Designing a minibinder for an HPr family phosphocarrier protein

How can a small helical protein cover a patch of exposed hydrophobic side chains while also satisfying the positive charges and hydrogen-bonding groups around it? That is the problem posed by this site on an HPr family phosphocarrier protein from Eubacteriales. All structures and binding changes described here are computed, not measured.

Target sequence: MKQLEFTIVDPLGIHARPAGQLCKAVGTMGSAVKLAAGEKEVDARRIMSVMGLGIKGGATVRFTLEGESEEADAEKLAATLQEIGLV

Starting binder, 92 residues: SNVERKGREAVRILRKAFAEVRRRKPRADSYEVANDVAEEVLKSGEIKRLANAEDMKKIVENYRKLVRSPLDRYILKMLAVLHWRFEEEENQ

Computed backbone of the complex, before any changes:
Amino acid sequence: MKQLEFTIVDPLGIHARPAGQLCKAVGTMGSAVKLAAGEKEVDARRIMSVMGLGIKGGATVRFTLEGESEEADAEKLAATLQEIGLV
Amino acid sequence: SNVERKGREAVRILRKAFAEVRRRKPRADSYEVANDVAEEVLKSGEIKRLANAEDMKKIVENYRKLVRSPLDRYILKMLAVLHWRFEEEENQ
Repeated sequence: MKQLEFTIVDPLGIHARPAGQLCKAVGTMGSAVKLAAGEKEVDARRIMSVMGLGIKGGATVRFTLEGESEEADAEKLAATLQEIGLV
Repeated sequence: SNVERKGREAVRILRKAFAEVRRRKPRADSYEVANDVAEEVLKSGEIKRLANAEDMKKIVENYRKLVRSPLDRYILKMLAVLHWRFEEEENQ
């Protein structure tokens, strides 16, 4: 199990475009990926669930990755979040 | 206008699908229902045959002004997701 925390820097938070880009990237991974904000946790492959967290700019979020490729997927996830401008 | 008609039809399609999925999953939270709706509508191609990405951009802009209920907010988000998906497909 691998857990990563990030602070969201996009002033609009995780809205439809970055949510879609994130979910697309997570969909290519072998790991099970969960995204949490506060006490709510959702499957990071489900775009409407991710948007339903209501993550705003400045929020701290946590990803949990589980799988045989979790180390590589965690590195890919961090890179993806920077590429789409969420972090 | 033609975009207004497409918008009304797209919203009708999403509302119908939302009601159908709600009946199948009466205890699911509304975002879980909306996920299923978006997936089903994308797979069916029904809205893609009705509207392109430019249409969807205008439909989203127009619908944002009409939101009044919690269901309207879910519909708006589903329209926004469809807009993004249509842009991705047209730019590839």

Each variant is made from, and compared with, the incumbent, the best design so far. Replacements are always in the binder and carry forward only when a variant becomes the incumbent.

Problem: Binder Glu39, in helix 2, grazes target Arg46, while binder Trp84, in helix 5, lies against target Arg17, Gly20 and Gln21. What does E39Y/W84D do?

Solution: The variant ranks far worse, and no reliable bound arrangement is predicted. Losing the broad tryptophan surface may contribute, but the effects of the replacements cannot be separated.

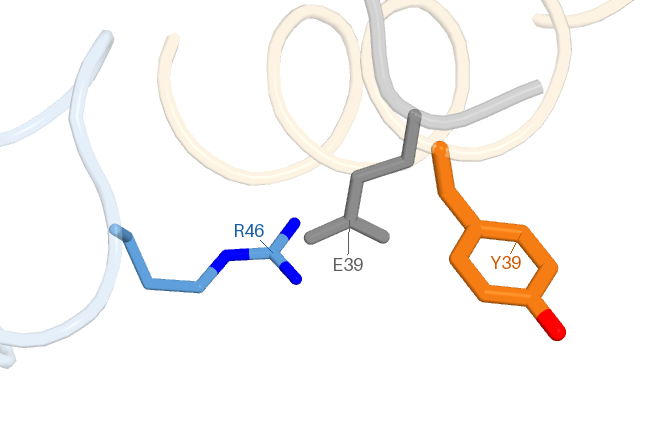
E39Y near target Arg46, with the variant laid onto the earlier design's pose, the old side chain gray, the new one orange and target residues blue. Here and below, any dashes link polar atoms that lie close in one sampled model; some don't hold up in repeat predictions, and the text doesn't count them.

Problem: Binder Met78, in helix 5, rests against target Met48. How does M78L fare?

Solution: Predicted affinity is higher, and this variant becomes the incumbent. Leucine keeps the contact, perhaps offering the flexible target methionine a firmer hydrophobic surface.

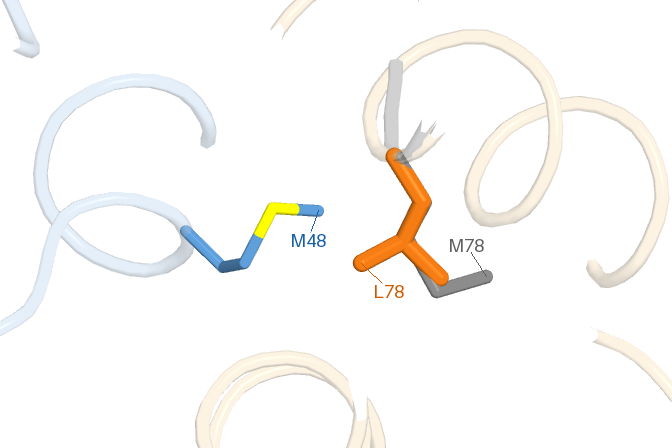
M78L beside target Met48.

Problem: In the incumbent, Trp84 covers target Arg17 and Gly20. What follows from W84Q?

Solution: Predicted binding is reduced. Glutamine still meets Arg17 but leaves Gly20, suggesting that a flat ring better covers the helix surface exposed at a glycine.

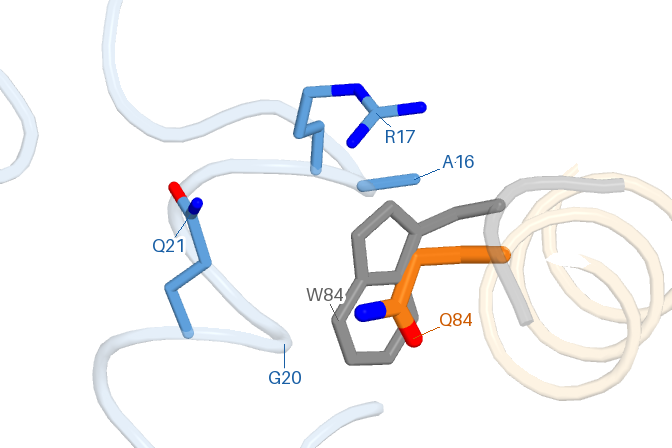
W84Q with target Ala16, Arg17, Gly20 and Gln21.

Problem: Binder Ala80, in helix 5, only brushes target Ala16. Does A80L make a difference?

Solution: Predicted binding is essentially unchanged. Leucine also makes only glancing contact, so its extra bulk apparently adds little.

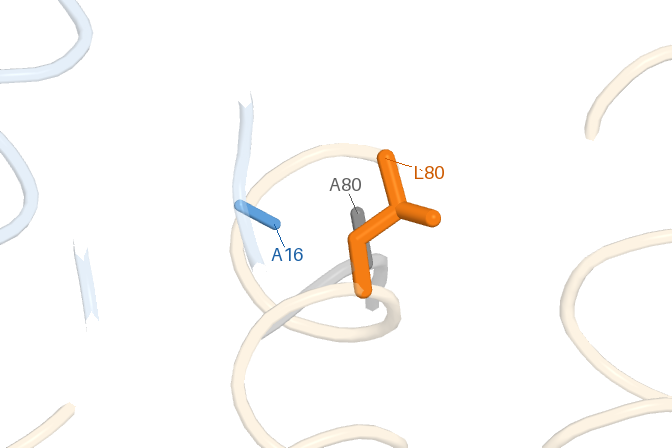
A80L near target Ala16.

Problem: Binder Ala34, in helix 2, sits against target Met48. What happens with A34I?

Solution: The calculation strongly disfavors it and cannot place the binder with confidence. The larger, branched isoleucine probably crowds the space that Met48 occupies.

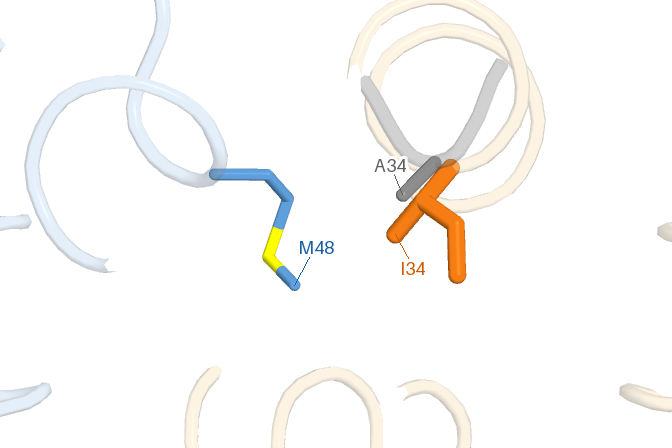
A34I beside target Met48.

Problem: Binder Asn35, in helix 2, contacts target Arg46 and Met48 and hydrogen-bonds to target Ser49 and the backbone of Ile47 and Met48. How does N35M compare?

Solution: It ranks far worse, with no dependable model of the complex. Methionine cannot reproduce those hydrogen bonds and would likely leave target backbone groups without partners.

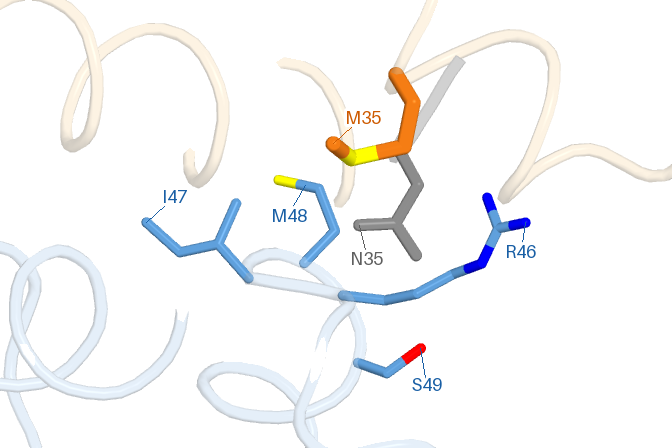
N35M with target Arg46, Ile47, Met48 and Ser49.

Problem: Binder Ala38, in helix 2, has no consistent contact with the target. What does A38L do?

Solution: Predicted affinity is much higher, making this the incumbent. Leucine just reaches target Ile47. It may fill space beside the hydrophobic patch, though so light a contact does not explain so large a gain.

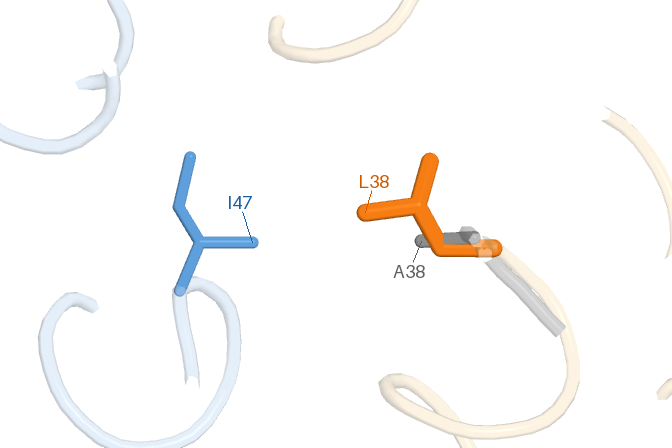
A38L near target Ile47.

Problem: Binder Lys77, in helix 5, leans on target Met51. What is the effect of K77N?

Solution: The variant ranks about the same and is set aside. Asparagine keeps the contact, and binder Leu38 now meets target Met48. The lysine's charge seems dispensable.

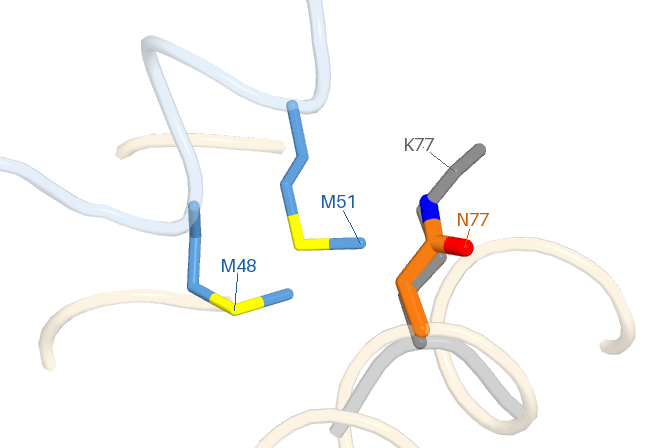
K77N with target Met48 and Met51.

Problem: Binder Asp36, in helix 2, forms a salt bridge with target Arg46. How does D36W fare?

Solution: Predicted affinity stays about level. Tryptophan gives up the bridge and only skims Arg46. This charge pair may be worth little, as is common where water competes for the charges.

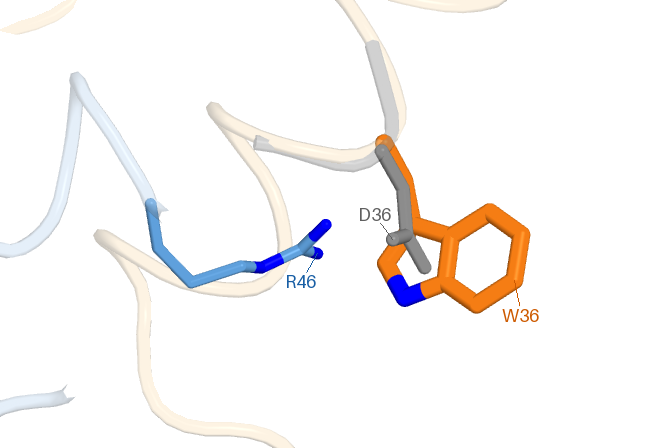
D36W near target Arg46.

Problem: Binder Asn52 lies in a loop, without lasting target contact. Does N52S matter?

Solution: The calculation has no real preference. Serine likewise stays clear of the target, which probably accounts for the tie.

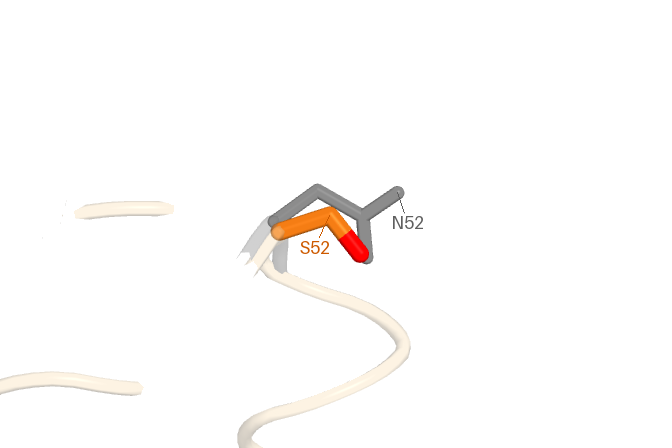
N52S, with no target residue close enough to be drawn.

Problem: In the incumbent, Glu32 of helix 2 makes a salt bridge with target Arg46. What comes of E32D?

Solution: Predicted binding is about the same. The shorter aspartate preserves the bridge, and binder Leu38 gains contact with target Met48. Either acid seems able to reach the flexible arginine.

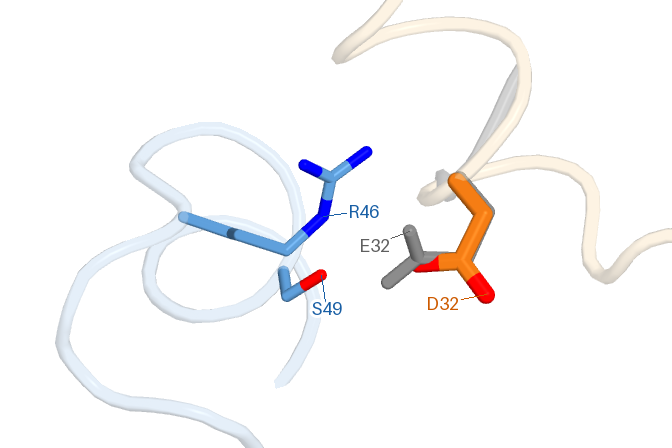
E32D with target Arg46 and Ser49.

Problem: In binder helix 5, Tyr74 grazes target Met48 and Lys77 contacts target Met51. How does Y74V/K77N rank?

Solution: It ranks better and becomes the incumbent. Val74 and Asn77 keep much the same contacts, while binder Leu38 and Val81 now press against target Met48. Since K77N alone is neutral, the smaller valine probably helps, alone or with the asparagine, perhaps by letting the helices settle closer.

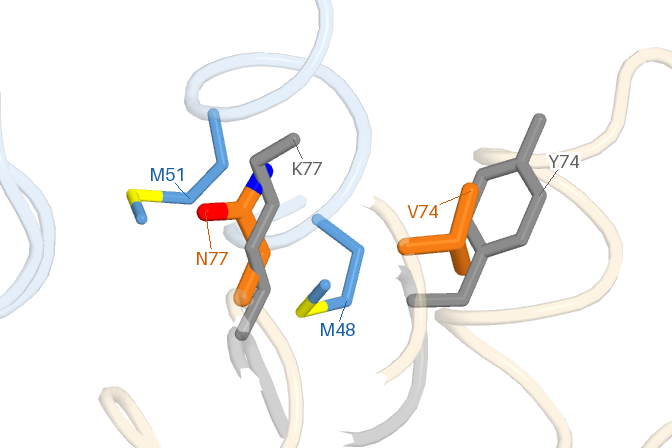
Y74V/K77N with target Met48 and Met51.

Problem: Binder Asn35 now hydrogen-bonds to target Ser49 and the Met48 backbone, and binder Trp84 covers target Arg17 and Gly20. What does N35D/W84Y do?

Solution: Predicted affinity is little changed, so the incumbent stays. Aspartate keeps those bonds, adds others to the backbone of target Ile47 and Ser49, and forms a salt bridge with target Arg46. Tyrosine retains the ring contacts, but binder Glu32 loses its hydrogen bond to target Ser49. That loss and the cost of stripping water from a charge may offset the gains.

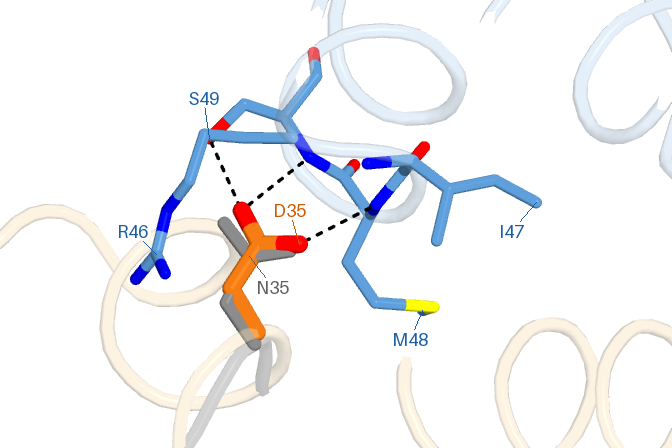
N35D with target Arg46, Ile47, Met48 and Ser49.

Problem: With binder Trp84 lying over target Arg17 and Gly20, what does W84Y do alone?

Solution: It ranks about level with the incumbent. Tyrosine covers both residues, so either aromatic ring appears to serve. This also implies that N35D is roughly neutral in the preceding pair.

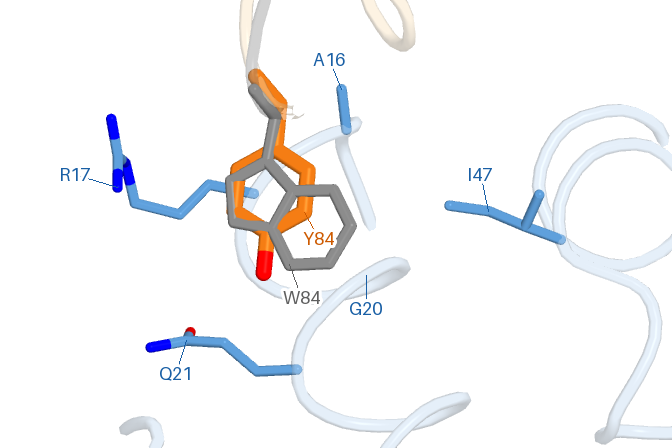
W84Y with target Ala16, Arg17, Gly20, Gln21 and Ile47.

Problem: Binder Asn77 rests on target Met51. What happens when N77K restores lysine?

Solution: Predicted binding is effectively unchanged, and asparagine stays. Lysine keeps the contact and adds a hydrogen bond to the Met51 backbone, without evident benefit. This supports Y74V as the source of the earlier gain.

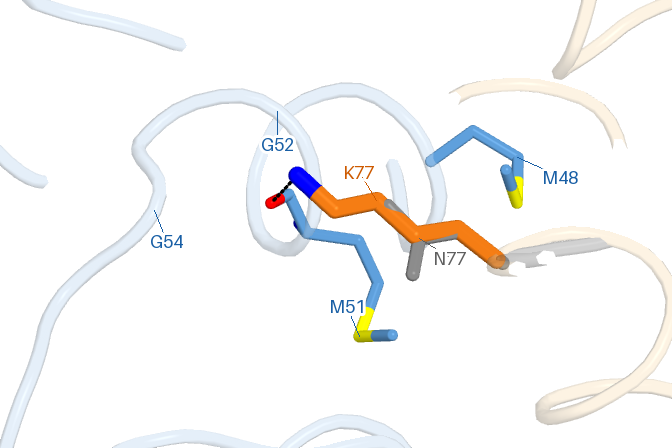
N77K with target Met48, Met51, Gly52 and Gly54.

Problem: Binder Asn35 contacts target Arg46 and hydrogen-bonds to target Met48 and Ser49, while binder Val74 brushes Met48. How does N35L/V74Y fare?

Solution: Predicted affinity is far lower. Leucine keeps only the Arg46 contact, and tyrosine finds no stable partner. Binder Tyr31, Glu32 and Asp36 also lose their interactions with target Met48, Ser49 and Arg46, respectively. The result echoes N35M and suggests that position 35 needs polarity, although restoring Tyr74 may share the blame.

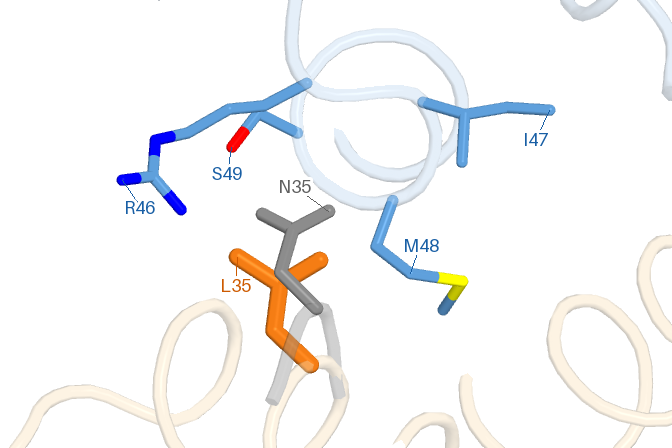
N35L with target Arg46, Ile47, Met48 and Ser49.

Problem: Binder Leu78, within helix 5, lies against target Met48. What is the effect of L78P?

Solution: The variant is strongly disfavored by the calculation. Proline still touches Met48, which gains contact with binder Asn77 but loses binder Leu38, and binder Asn35 adds a hydrogen bond to the target Ile47 backbone. Proline lacks the backbone hydrogen that a helix relies on, so distortion of helix 5 is a likelier cause than these mixed changes.

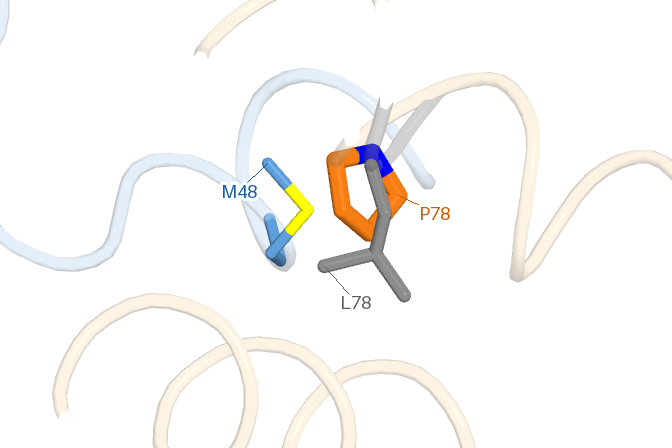
L78P beside target Met48.

The best design overall is the Y74V/K77N variant, which carries A38L/Y74V/K77N/M78L relative to the start. It ranks far better than the starting binder, and its interface is predicted with confidence.

Final sequence: SNVERKGREAVRILRKAFAEVRRRKPRADSYEVANDVLEEVLKSGEIKRLANAEDMKKIVENYRKLVRSPLDRVILNLLAVLHWRFEEEENQ

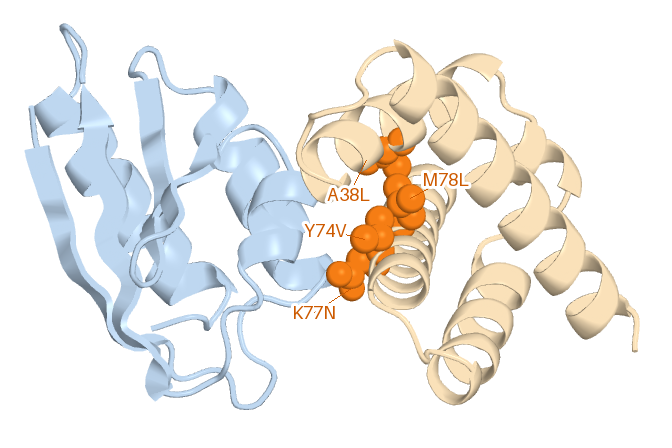
The whole final complex, with the target pale blue, the binder pale orange and side chains that differ from the start as orange spheres.

What does this target want from a binder? The predictions favor a close hydrophobic fit around target Met48, supplied by binder Tyr31, Ala34, Leu38, Leu78 and Val81. Size matters locally: leucine is preferred at 38 and 78, alanine over isoleucine at 34, and valine over tyrosine at nearby 74. They also favor a short hydrogen-bonding side chain, asparagine or aspartate, at binder position 35, and an aromatic ring at 84 over target Arg17 and Gly20.

Around this core, binder acids pair with target Arg17, Lys24 and Arg46, although the Asp36 bridge can go at little predicted cost. Binder positions 32, 52, 77 and 80 also tolerate the replacements tried. The predictions argue against added bulk at 34, a hydrophobic side chain at 35, a nonaromatic polar one at 84 and proline in the helix at 78.